# A nanobody against Trypanosoma heat shock protein 67Bb

This site on Trypanosoma heat shock protein 67Bb posed a problem of polar recognition. It combined glutamate-bearing helices, a lysine and glycine-containing loops with only a few hydrophobic side chains, so a binder had to accommodate charges and backbone groups that water could otherwise satisfy. All structures and binding effects described here were computed, not measured.

Target sequence: MPLNYDQMVDLVNRNQSGESHIPIIDVRGEDEVSDTGMIPTAVNVPLNELADAVHLKDSAFAEKYGSEKPEKSKPVVLYCLKGMRAEKAREVLEQEGYTAINTYPGSWEEWSAHH

Starting nanobody: EVQLVESGGGLVQAGDSLRLSCTASGRTFNIFLTAWFRQAPGKEREFVSVIKLSNGYKDYADSVRGRFSISADSAKNTVYLQMNSLKPEDTAVYYCAVSKSSRFRYARNLDKYSHWGQGTQVTVSS

Backbone model:
Amino acid sequence: MPLNYDQMVDLVNRNQSGESHIPIIDVRGEDEVSDTGMIPTAVNVPLNELADAVHLKDSAFAEKYGSEKPEKSKPVVLYCLKGMRAEKAREVLEQEGYTAINTYPGSWEEWSAHH
Amino acid sequence: EVQLVESGGGLVQAGDSLRLSCTASGRTFNIFLTAWFRQAPGKEREFVSVIKLSNGYKDYADSVRGRFSISADSAKNTVYLQMNSLKPEDTAVYYCAVSKSSRFRYARNLDKYSHWGQGTQVTVSS
């Protein structure tokens, strides 16, 4: 399901307060994220690593990315720069058995324009 | 660029506690990791603890696990190291360091960190 900007702000606030634990994944390249920052509470898993990343054991995922691996049956939110890679990431996770995949199509471009 | 200022060091007795602070200023928007390292006289700088600022994920050196606690206050751009049950072997200059890398891998390695504070002395007497 696509989220709009107001829904993303609400999710970030709930994640920051501990009211929610829904993972937000930035699928941009590491260099892009290093140059700009990320949406608060997000973790960076580049699109070209995503399939391999979800096949890691939980401990190996945490060691590499510094977060818990998203559970296949629970919600996850994907974003990138402009939305296209997030849609490809959704397809990757669908093939890997994830059942509650959401996207933020406005992505970093929209988020950074407001912040 | 980013500047880091450590504070809170001092002279204490074994068993005491101290809280170190690392306050970041300047360009902080892409700082993802803040770590503490320490260097005793004649020894190489060694990893103490790290926190991932986006989600609070933490790691500790085995020598301090259970005694030290790392935390962050994003509103103040400050990372804390709470050091409990201090031992003489904890005596060192403590440095904070930050990384712009979004990856947690190699967070214990010195070369992960691009910017360093000047250090604060912690001395623990018997």
């Amino acid at each position: 399901m696509p989220l709009n900007y107001d829904q993303m702000v609400d999710l970030v606030n709930r994640n920051q307060s501990g009211e929610s634990h829904i993972p937000i994944i930035d699928v941009r390249g590491e260099d892009e994220v290093s140059d700009t920052g990320m949406i608060p509470t997000a973790v960076n898993v580049p699109l070209n690593e995503l399939a391999d990343a979800v096949h890691l054991k939980d401990s190996a995922f945490a060691e590499k990315y510094g977060s818990e691996k998203p559970e296949k049956s629970k919600p996850v939110v994907l974003y990138c720069l402009k939305g296209m890679r997030a849609e490809k990431a959704r397809e990757v996770l669908e093939q890997e058995g994830y059942t509650a995949i959401n996207t933020y199509p406005g992505s970093w471009e929209e988020w950074s324009a407001h912040h | 660029e980013v500047q880091l200022v450590e504070s809170g060091g001092g002279l204490v007795q074994a068993g005491d506690s101290l809280r170190l602070s690392c306050t970041a200023s300047g360009r902080t928007f892409n700082i993802f990791l803040t770590a503490w390292f320490r260097q005793a006289p004649g020894k190489e700088r060694e990893f103490v603890s790290v926190i991932k600022l986006s989600n609070g994920y933490k790691d500790y050196a085995d020598s301090v696990r259970g005694r030290f606690s790392i935390s962050a206050d994003s509103a103040k751009n400050t990372v804390y190291l709470q050091m409990n049950s201090l031992k003489p072997e904890d005596t060192a200059v403590y440095y904070c360091a930050v990384s712009k890398s979004s990856r947690f891998r190699y967070a214990r390695n010195l070369d992960k960190y691009s910017h360093w504070g000047q250090g604060t002395q912690v001395t623990v007497s018997s």

Numbering is sequential along each chain, without an antibody numbering scheme. Mutations are always in the binder, and each variant was compared with its parent, the best design up to that point.

## The helices and neighbouring loops

Asn30Glu with Ser102Asn reduced predicted binding. In CDR1, Asn30 had hydrogen-bonded to the backbone of target Ser34, whereas glutamate found no steady partner. In CDR3, Asn102 kept serine's bond to target Asn44 and added contacts with target Glu30 and Val33, but the pair still fell short.

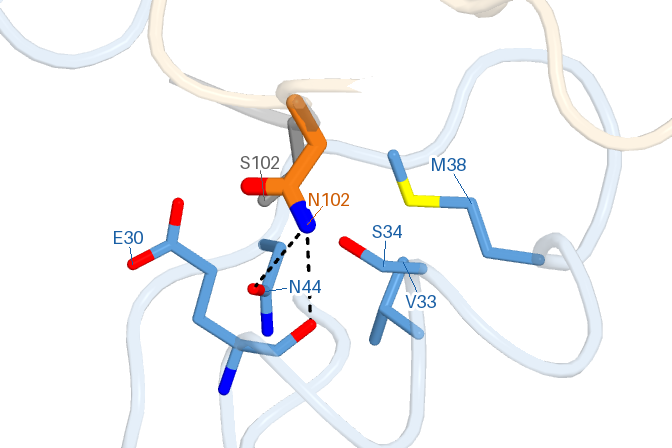
Ser102Asn near target Glu30, Val33 and Asn44, with the old side chain gray, the new one orange and target residues blue. Throughout, dashed lines are the polar contacts of just the one model drawn; the description keeps to bonds found in a majority of the models.

Pairing Asn30Glu with Arg105Glu also lowered predicted affinity. In CDR3, Glu105 removed a like charge beside target Lys64 and kept the backbone bond to it, but lost the one to target Glu63. The binder's bond to target Ser34 vanished again, plausibly because glutamate lacks asparagine's side-chain hydrogen-bond donor.

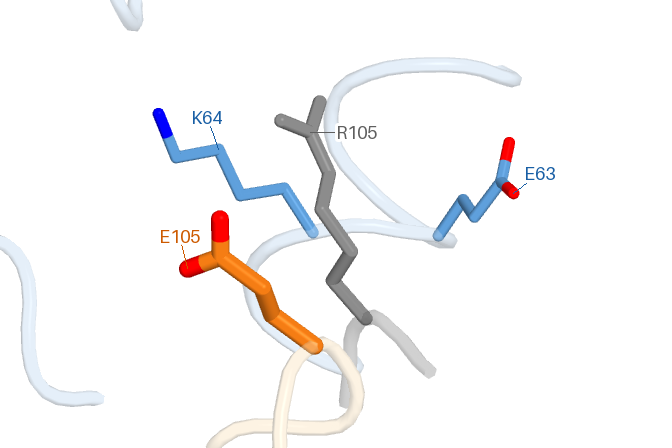
Arg105Glu beside target Glu63 and Lys64.

With Phe32Leu and Lys52Val, the modelled interface improved, and this variant became the parent. Leu32 in CDR1 only grazed target Val33, Gly37 and Met38, where phenylalanine had packed. Val52 in CDR2 gave up lysine's bond to the backbone of target Tyr65, while binder Asn55 gained packing against target Thr41. These mostly diminished contacts did not explain the gain.

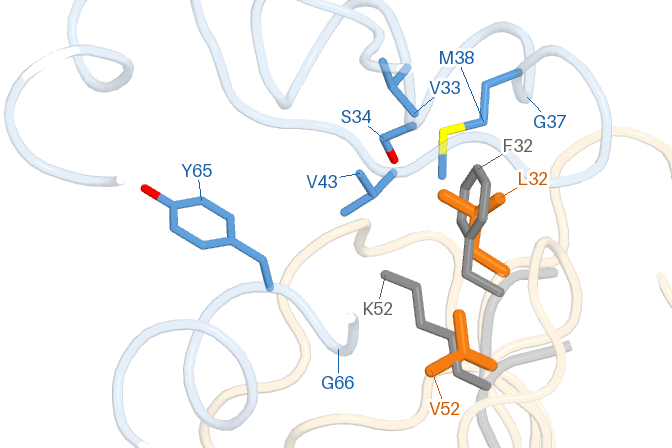
Phe32Leu and Lys52Val near target Val33, Gly37, Met38, Tyr65 and Gly66.

## CDR3 and the target's glutamates

Leu32Ile plus Arg103Trp was expected to reduce affinity greatly. The model could not place this variant reliably, so its contacts were unknown. Arg103 in CDR3 had formed salt bridges with target Glu30 and Glu49, which a neutral indole could not reproduce.

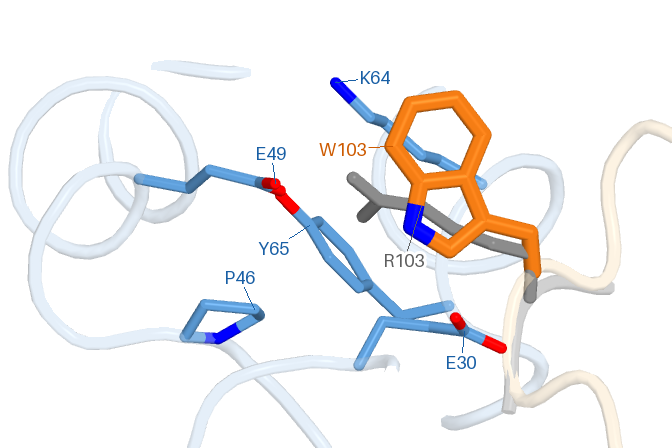
Arg103Trp near target Glu30, Glu49 and Lys64.

Combining Arg103Trp with Arg105Ser cut predicted binding sharply, again leaving the pose uncertain. In this parent, Arg105 formed a salt bridge with target Glu63, so both mutations removed charge pairs. The recurrence of Arg103Trp cast suspicion on it without isolating its effect.

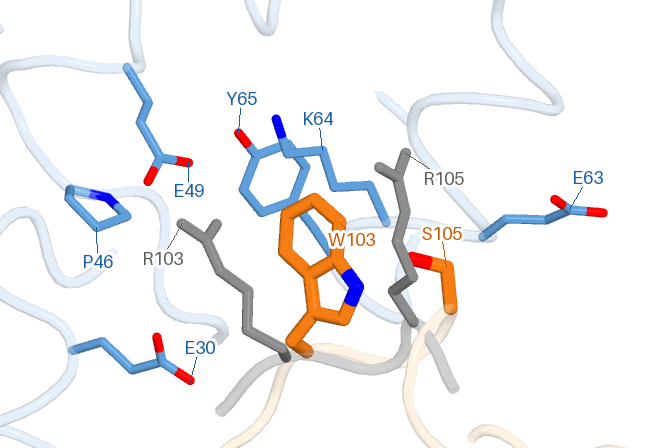
Arg103Trp and Arg105Ser among target Glu30, Glu49, Glu63 and Lys64.

Predicted affinity fell with Val52Phe and Arg103Thr. Phe52 added packing against target Met38 and Gly66, but the short, neutral Thr103 lost both salt bridges, and binder Arg105 lost its bonds to target Glu63. The extra hydrophobic contact apparently could not offset these losses.

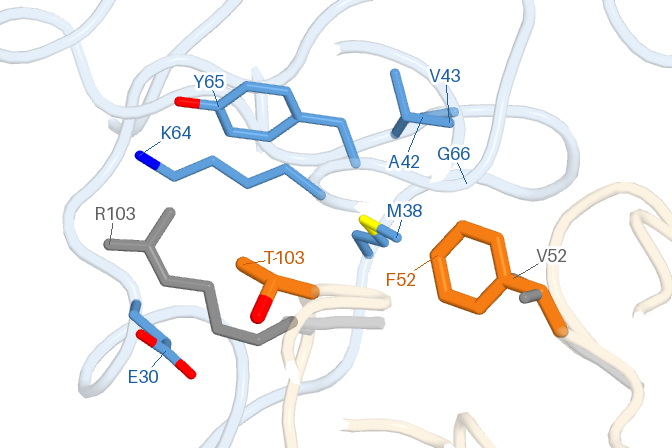
Arg103Thr and Val52Phe near target Glu30, Met38 and Gly66.

Asn55Asp and Arg105Phe made the modelled interface deteriorate severely, and no dependable binding arrangement emerged. Asn55 in CDR2 had bonded to the backbone of target Gly66, and aspartate could not act as a donor there. Phenylalanine could not pair with target Glu63. Either change might have been responsible.

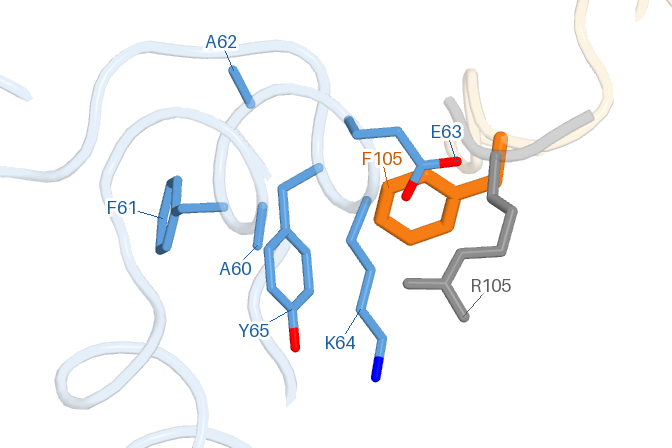
Arg105Phe near target Glu63 and Lys64, with the variant laid onto the parent's pose.

For Arg103Asn with Arg105Gln, predicted binding was greatly reduced. Asn103 scarcely reached target Glu30, while Gln105 still packed against target Lys64 but lost its ties to Glu63. Neutral amides, though polar, seemed poor substitutes for the two arginines together.

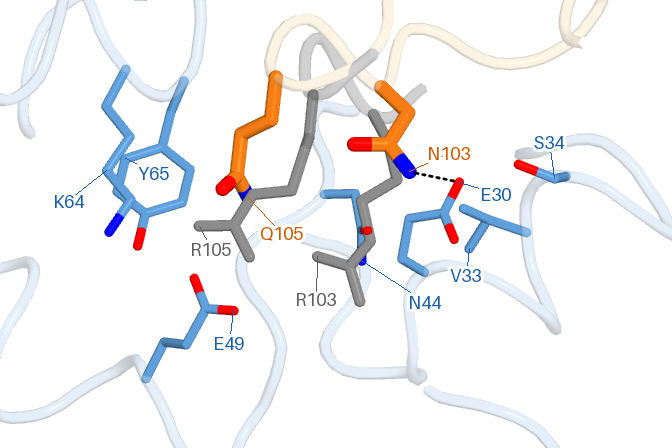
Arg103Asn and Arg105Gln near target Glu30, Glu49 and Lys64, with the parent laid onto the new pose.

## Along the target's Ser34 to Ala42 stretch

Phe29Ser with Val52Ile brought a steep fall in predicted affinity. The Phe29 ring in CDR1 had rested against target Thr36, which serine only brushed. Ile52 packed against target Gly66, but binder Tyr57 lost contact with target Ala62. Removing the ring was a plausible cause, though not a separable one.

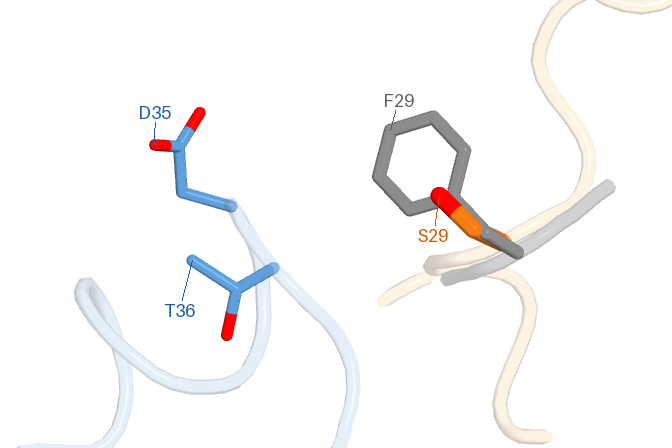
Phe29Ser beside target Asp35 and Thr36.

Thr34Ala and Ser54Asn were expected to enhance affinity, and both were carried forward. Binder position 34 made no stable target contact before or after. In CDR2, Asn54 retained serine's bonds to the backbone of target Thr41 and Ala42, added one to Ile39, and packed against Met38 and Pro40. The longer amide probably fitted this loop better, although an indirect effect of Ala34 remained possible.

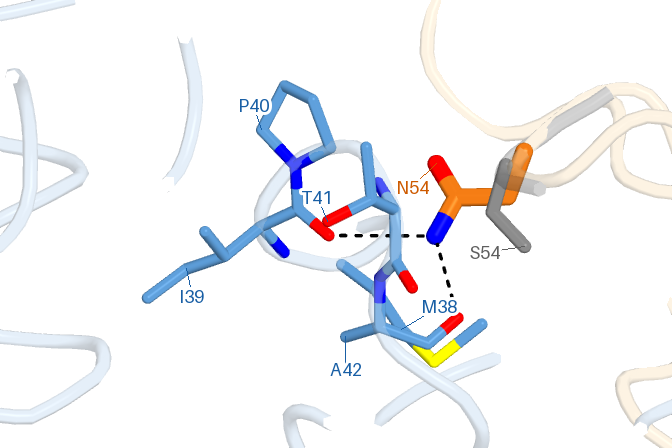
Ser54Asn against the target loop from Met38 to Ala42.

Predicted binding improved with Phe29Tyr and Arg105Asp, which gave the next parent. Tyr29 preserved ring packing against target Thr36. Asp105 surrendered the salt bridge to target Glu63 but kept backbone bonds to both Glu63 and Lys64, and removed a positive charge near that lysine. The earlier variants with Glu105 and Gln105 had lacked the Glu63 backbone bond, suggesting that backbone pairing mattered more here than the salt bridge.

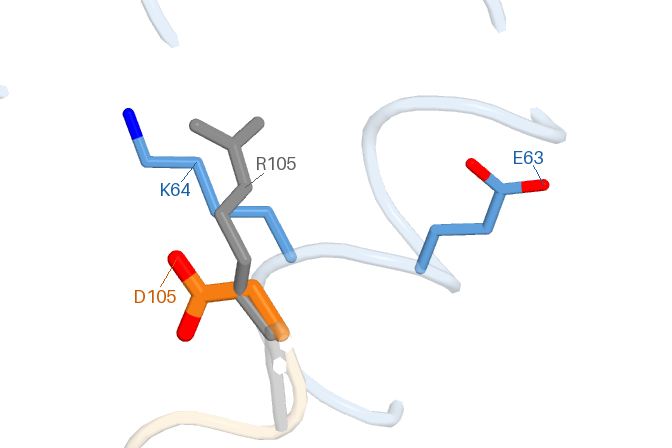
Arg105Asp beside target Glu63 and Lys64.

Under Tyr29Gln and Asn30Ser, the modelled interface deteriorated. Gln29 lost the packing against target Thr36, and Ser30 lost asparagine's bonds to the backbone of target Ser34 and Asp35. CDR1 was left with only glancing contacts at these positions.

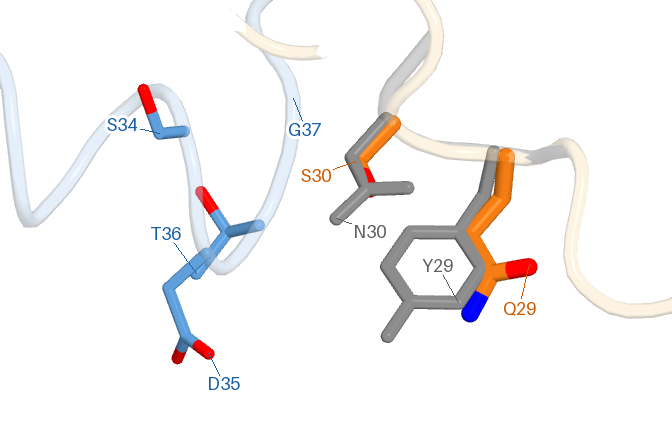
Asn30Ser and Tyr29Gln along target Ser34, Asp35, Thr36 and Gly37.

## Around target Val33, Asn44 and Gly66

Tyr57Trp together with Ser102Asp lowered predicted affinity drastically, and the binder's position could not be established. Tyr57 in CDR2 had packed against target Ala62 and Gly66, and Ser102 against target Val33 and Asn44. A larger ring might have crowded the former surface, or aspartate might have been repelled by target Glu30.

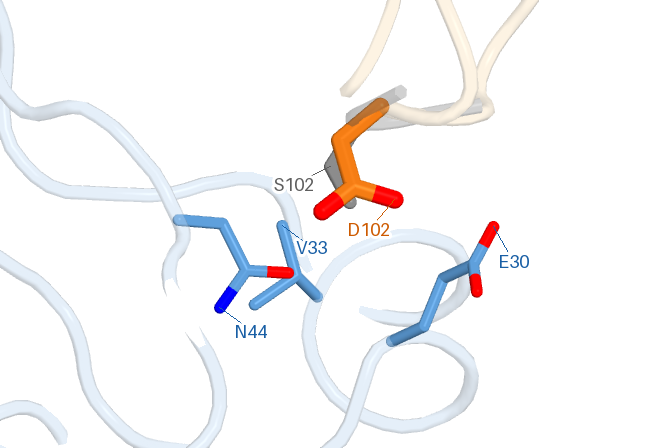
Ser102Asp near target Glu30, Val33 and Asn44, with the variant laid onto the parent's pose.

A large drop in predicted binding followed Tyr29Asn and Phe104Asn. Asn29 made little contact with target Thr36. In CDR3, Asn104 kept the backbone bond to target Lys64 and added a bond to Glu63, but lost phenylalanine's packing against Tyr65. Binder Ser102 also lost its packing. A new hydrogen bond apparently could not replace two aromatic rings.

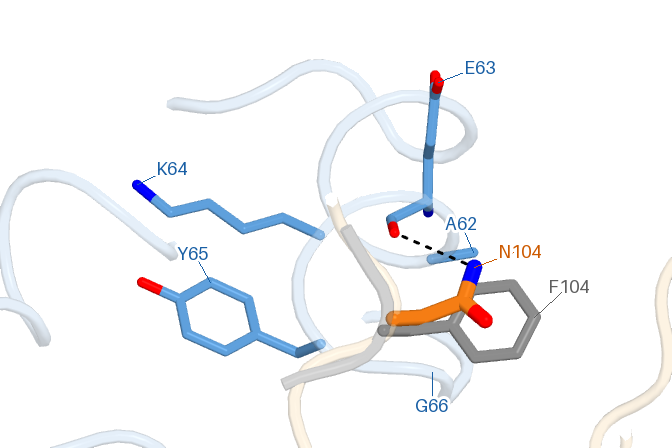
Phe104Asn along target Glu63, Lys64, Tyr65 and Gly66.

Leu32Arg and Ser102Tyr were expected to reduce affinity substantially. Arg32 lost leucine's packing against target Met38. Tyr102 spread across target Val33, Ser34, Gly37 and Met38 but abandoned Asn44. Binder Tyr29 and Asn30 lost their contacts too, suggesting that the added bulk displaced CDR1.

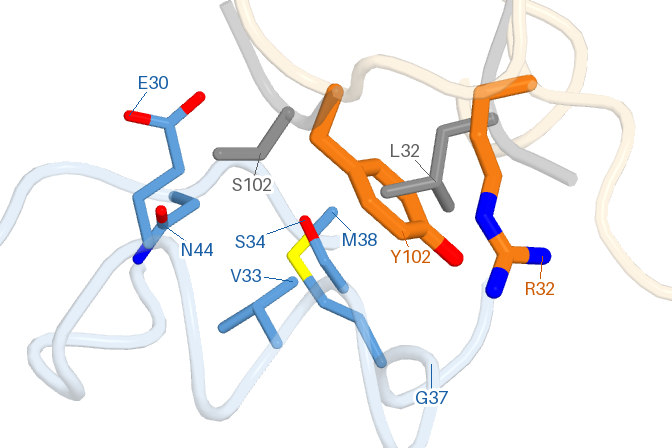
Ser102Tyr and Leu32Arg near target Val33, Ser34, Gly37, Met38 and Asn44.

With Ser101Glu and Ser102Gln in CDR3, predicted affinity fell markedly. Position 101 touched the target only lightly either way, but glutamate brought negative charge toward an acidic helix. Gln102 packed against target Met38 and Asn44 while losing the Asn44 hydrogen bond and the Val33 contact. Like the other replacements at 102, it may have been too large.

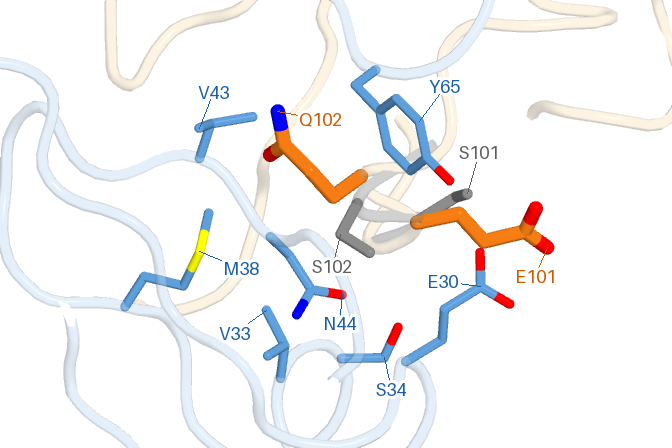
Ser102Gln and Ser101Glu near target Glu30, Val33, Ser34, Met38 and Asn44.

The modelled interface deteriorated badly with Arg103Tyr and Phe104Ile, and no trustworthy pose remained. These mutations removed both the charge that had paired with target Glu30 and Glu49 and the ring that had lain along target Glu63, Tyr65 and Gly66.

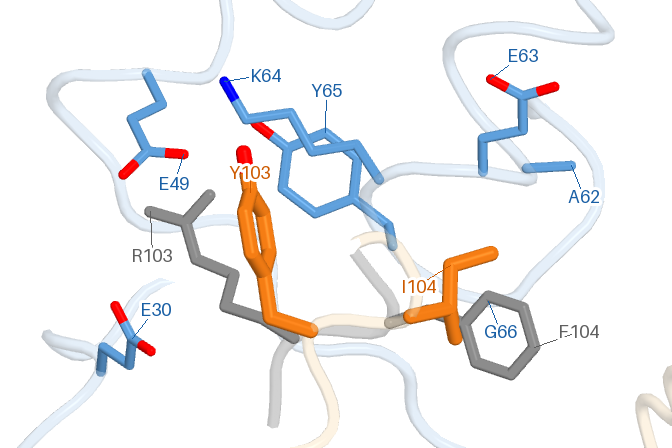
Arg103Tyr and Phe104Ile near target Glu30, Glu49 and Glu63 to Gly66, with the variant laid onto the parent's pose.

Leu32Ser with Asn54Tyr reduced predicted binding. Ser32 retained little contact with target Met38, and Tyr54 exchanged asparagine's network of backbone bonds for packing against target Asn15 and Thr41. The binder shifted, and its Tyr29 and Asn30 lost their contacts, a cost that new ones from binder Tyr57 and Lys100 apparently did not cover.

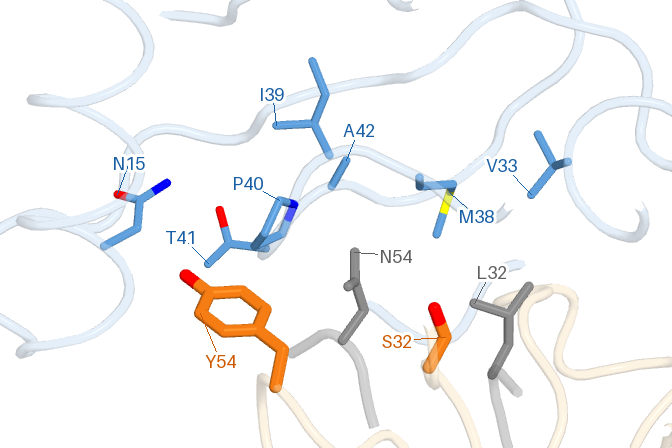
Asn54Tyr and Leu32Ser near target Asn15 and Met38 to Ala42.

## What the target asked of a binder

The best design carried Phe29Tyr, Phe32Leu, Thr34Ala, Lys52Val, Ser54Asn and Arg105Asp. Its predicted binding was greatly improved over the start, and its interface was modelled with confidence.

Final nanobody: EVQLVESGGGLVQAGDSLRLSCTASGRTYNILLAAWFRQAPGKEREFVSVIVLNNGYKDYADSVRGRFSISADSAKNTVYLQMNSLKPEDTAVYYCAVSKSSRFDYARNLDKYSHWGQGTQVTVSS

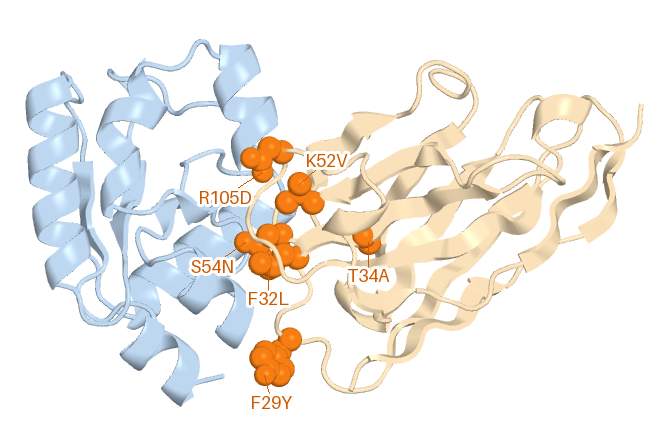
The final complex, with the target pale blue, the binder pale orange and side chains that differ from the start as orange spheres.

Because mutations came in pairs, the preferences at individual positions remained inferences. The predictions favored arginine at binder position 103, bridging target Glu30 and Glu49; every variant that replaced it fared worse. Beside it they favored a small serine at 102 against target Val33 and Asn44, and phenylalanine at 104 along target Glu63 to Gly66. Position 105 accepted aspartate with its backbone bonds to target Glu63 and Lys64 intact.

In CDR1 and CDR2, the predictions favored asparagines at binder positions 30, 54 and 55, each bonding to target backbone. They also favored an aromatic ring at 29 over target Thr36, leucine at 32 near target Met38, a compact valine at 52, and tyrosine at 57 over target Ala62 and Gly66. They argued against enlarging position 102, placing acids at 30, 55, 101 or 102, exchanging the aromatic rings for polar side chains, and trading backbone hydrogen bonds for bulk.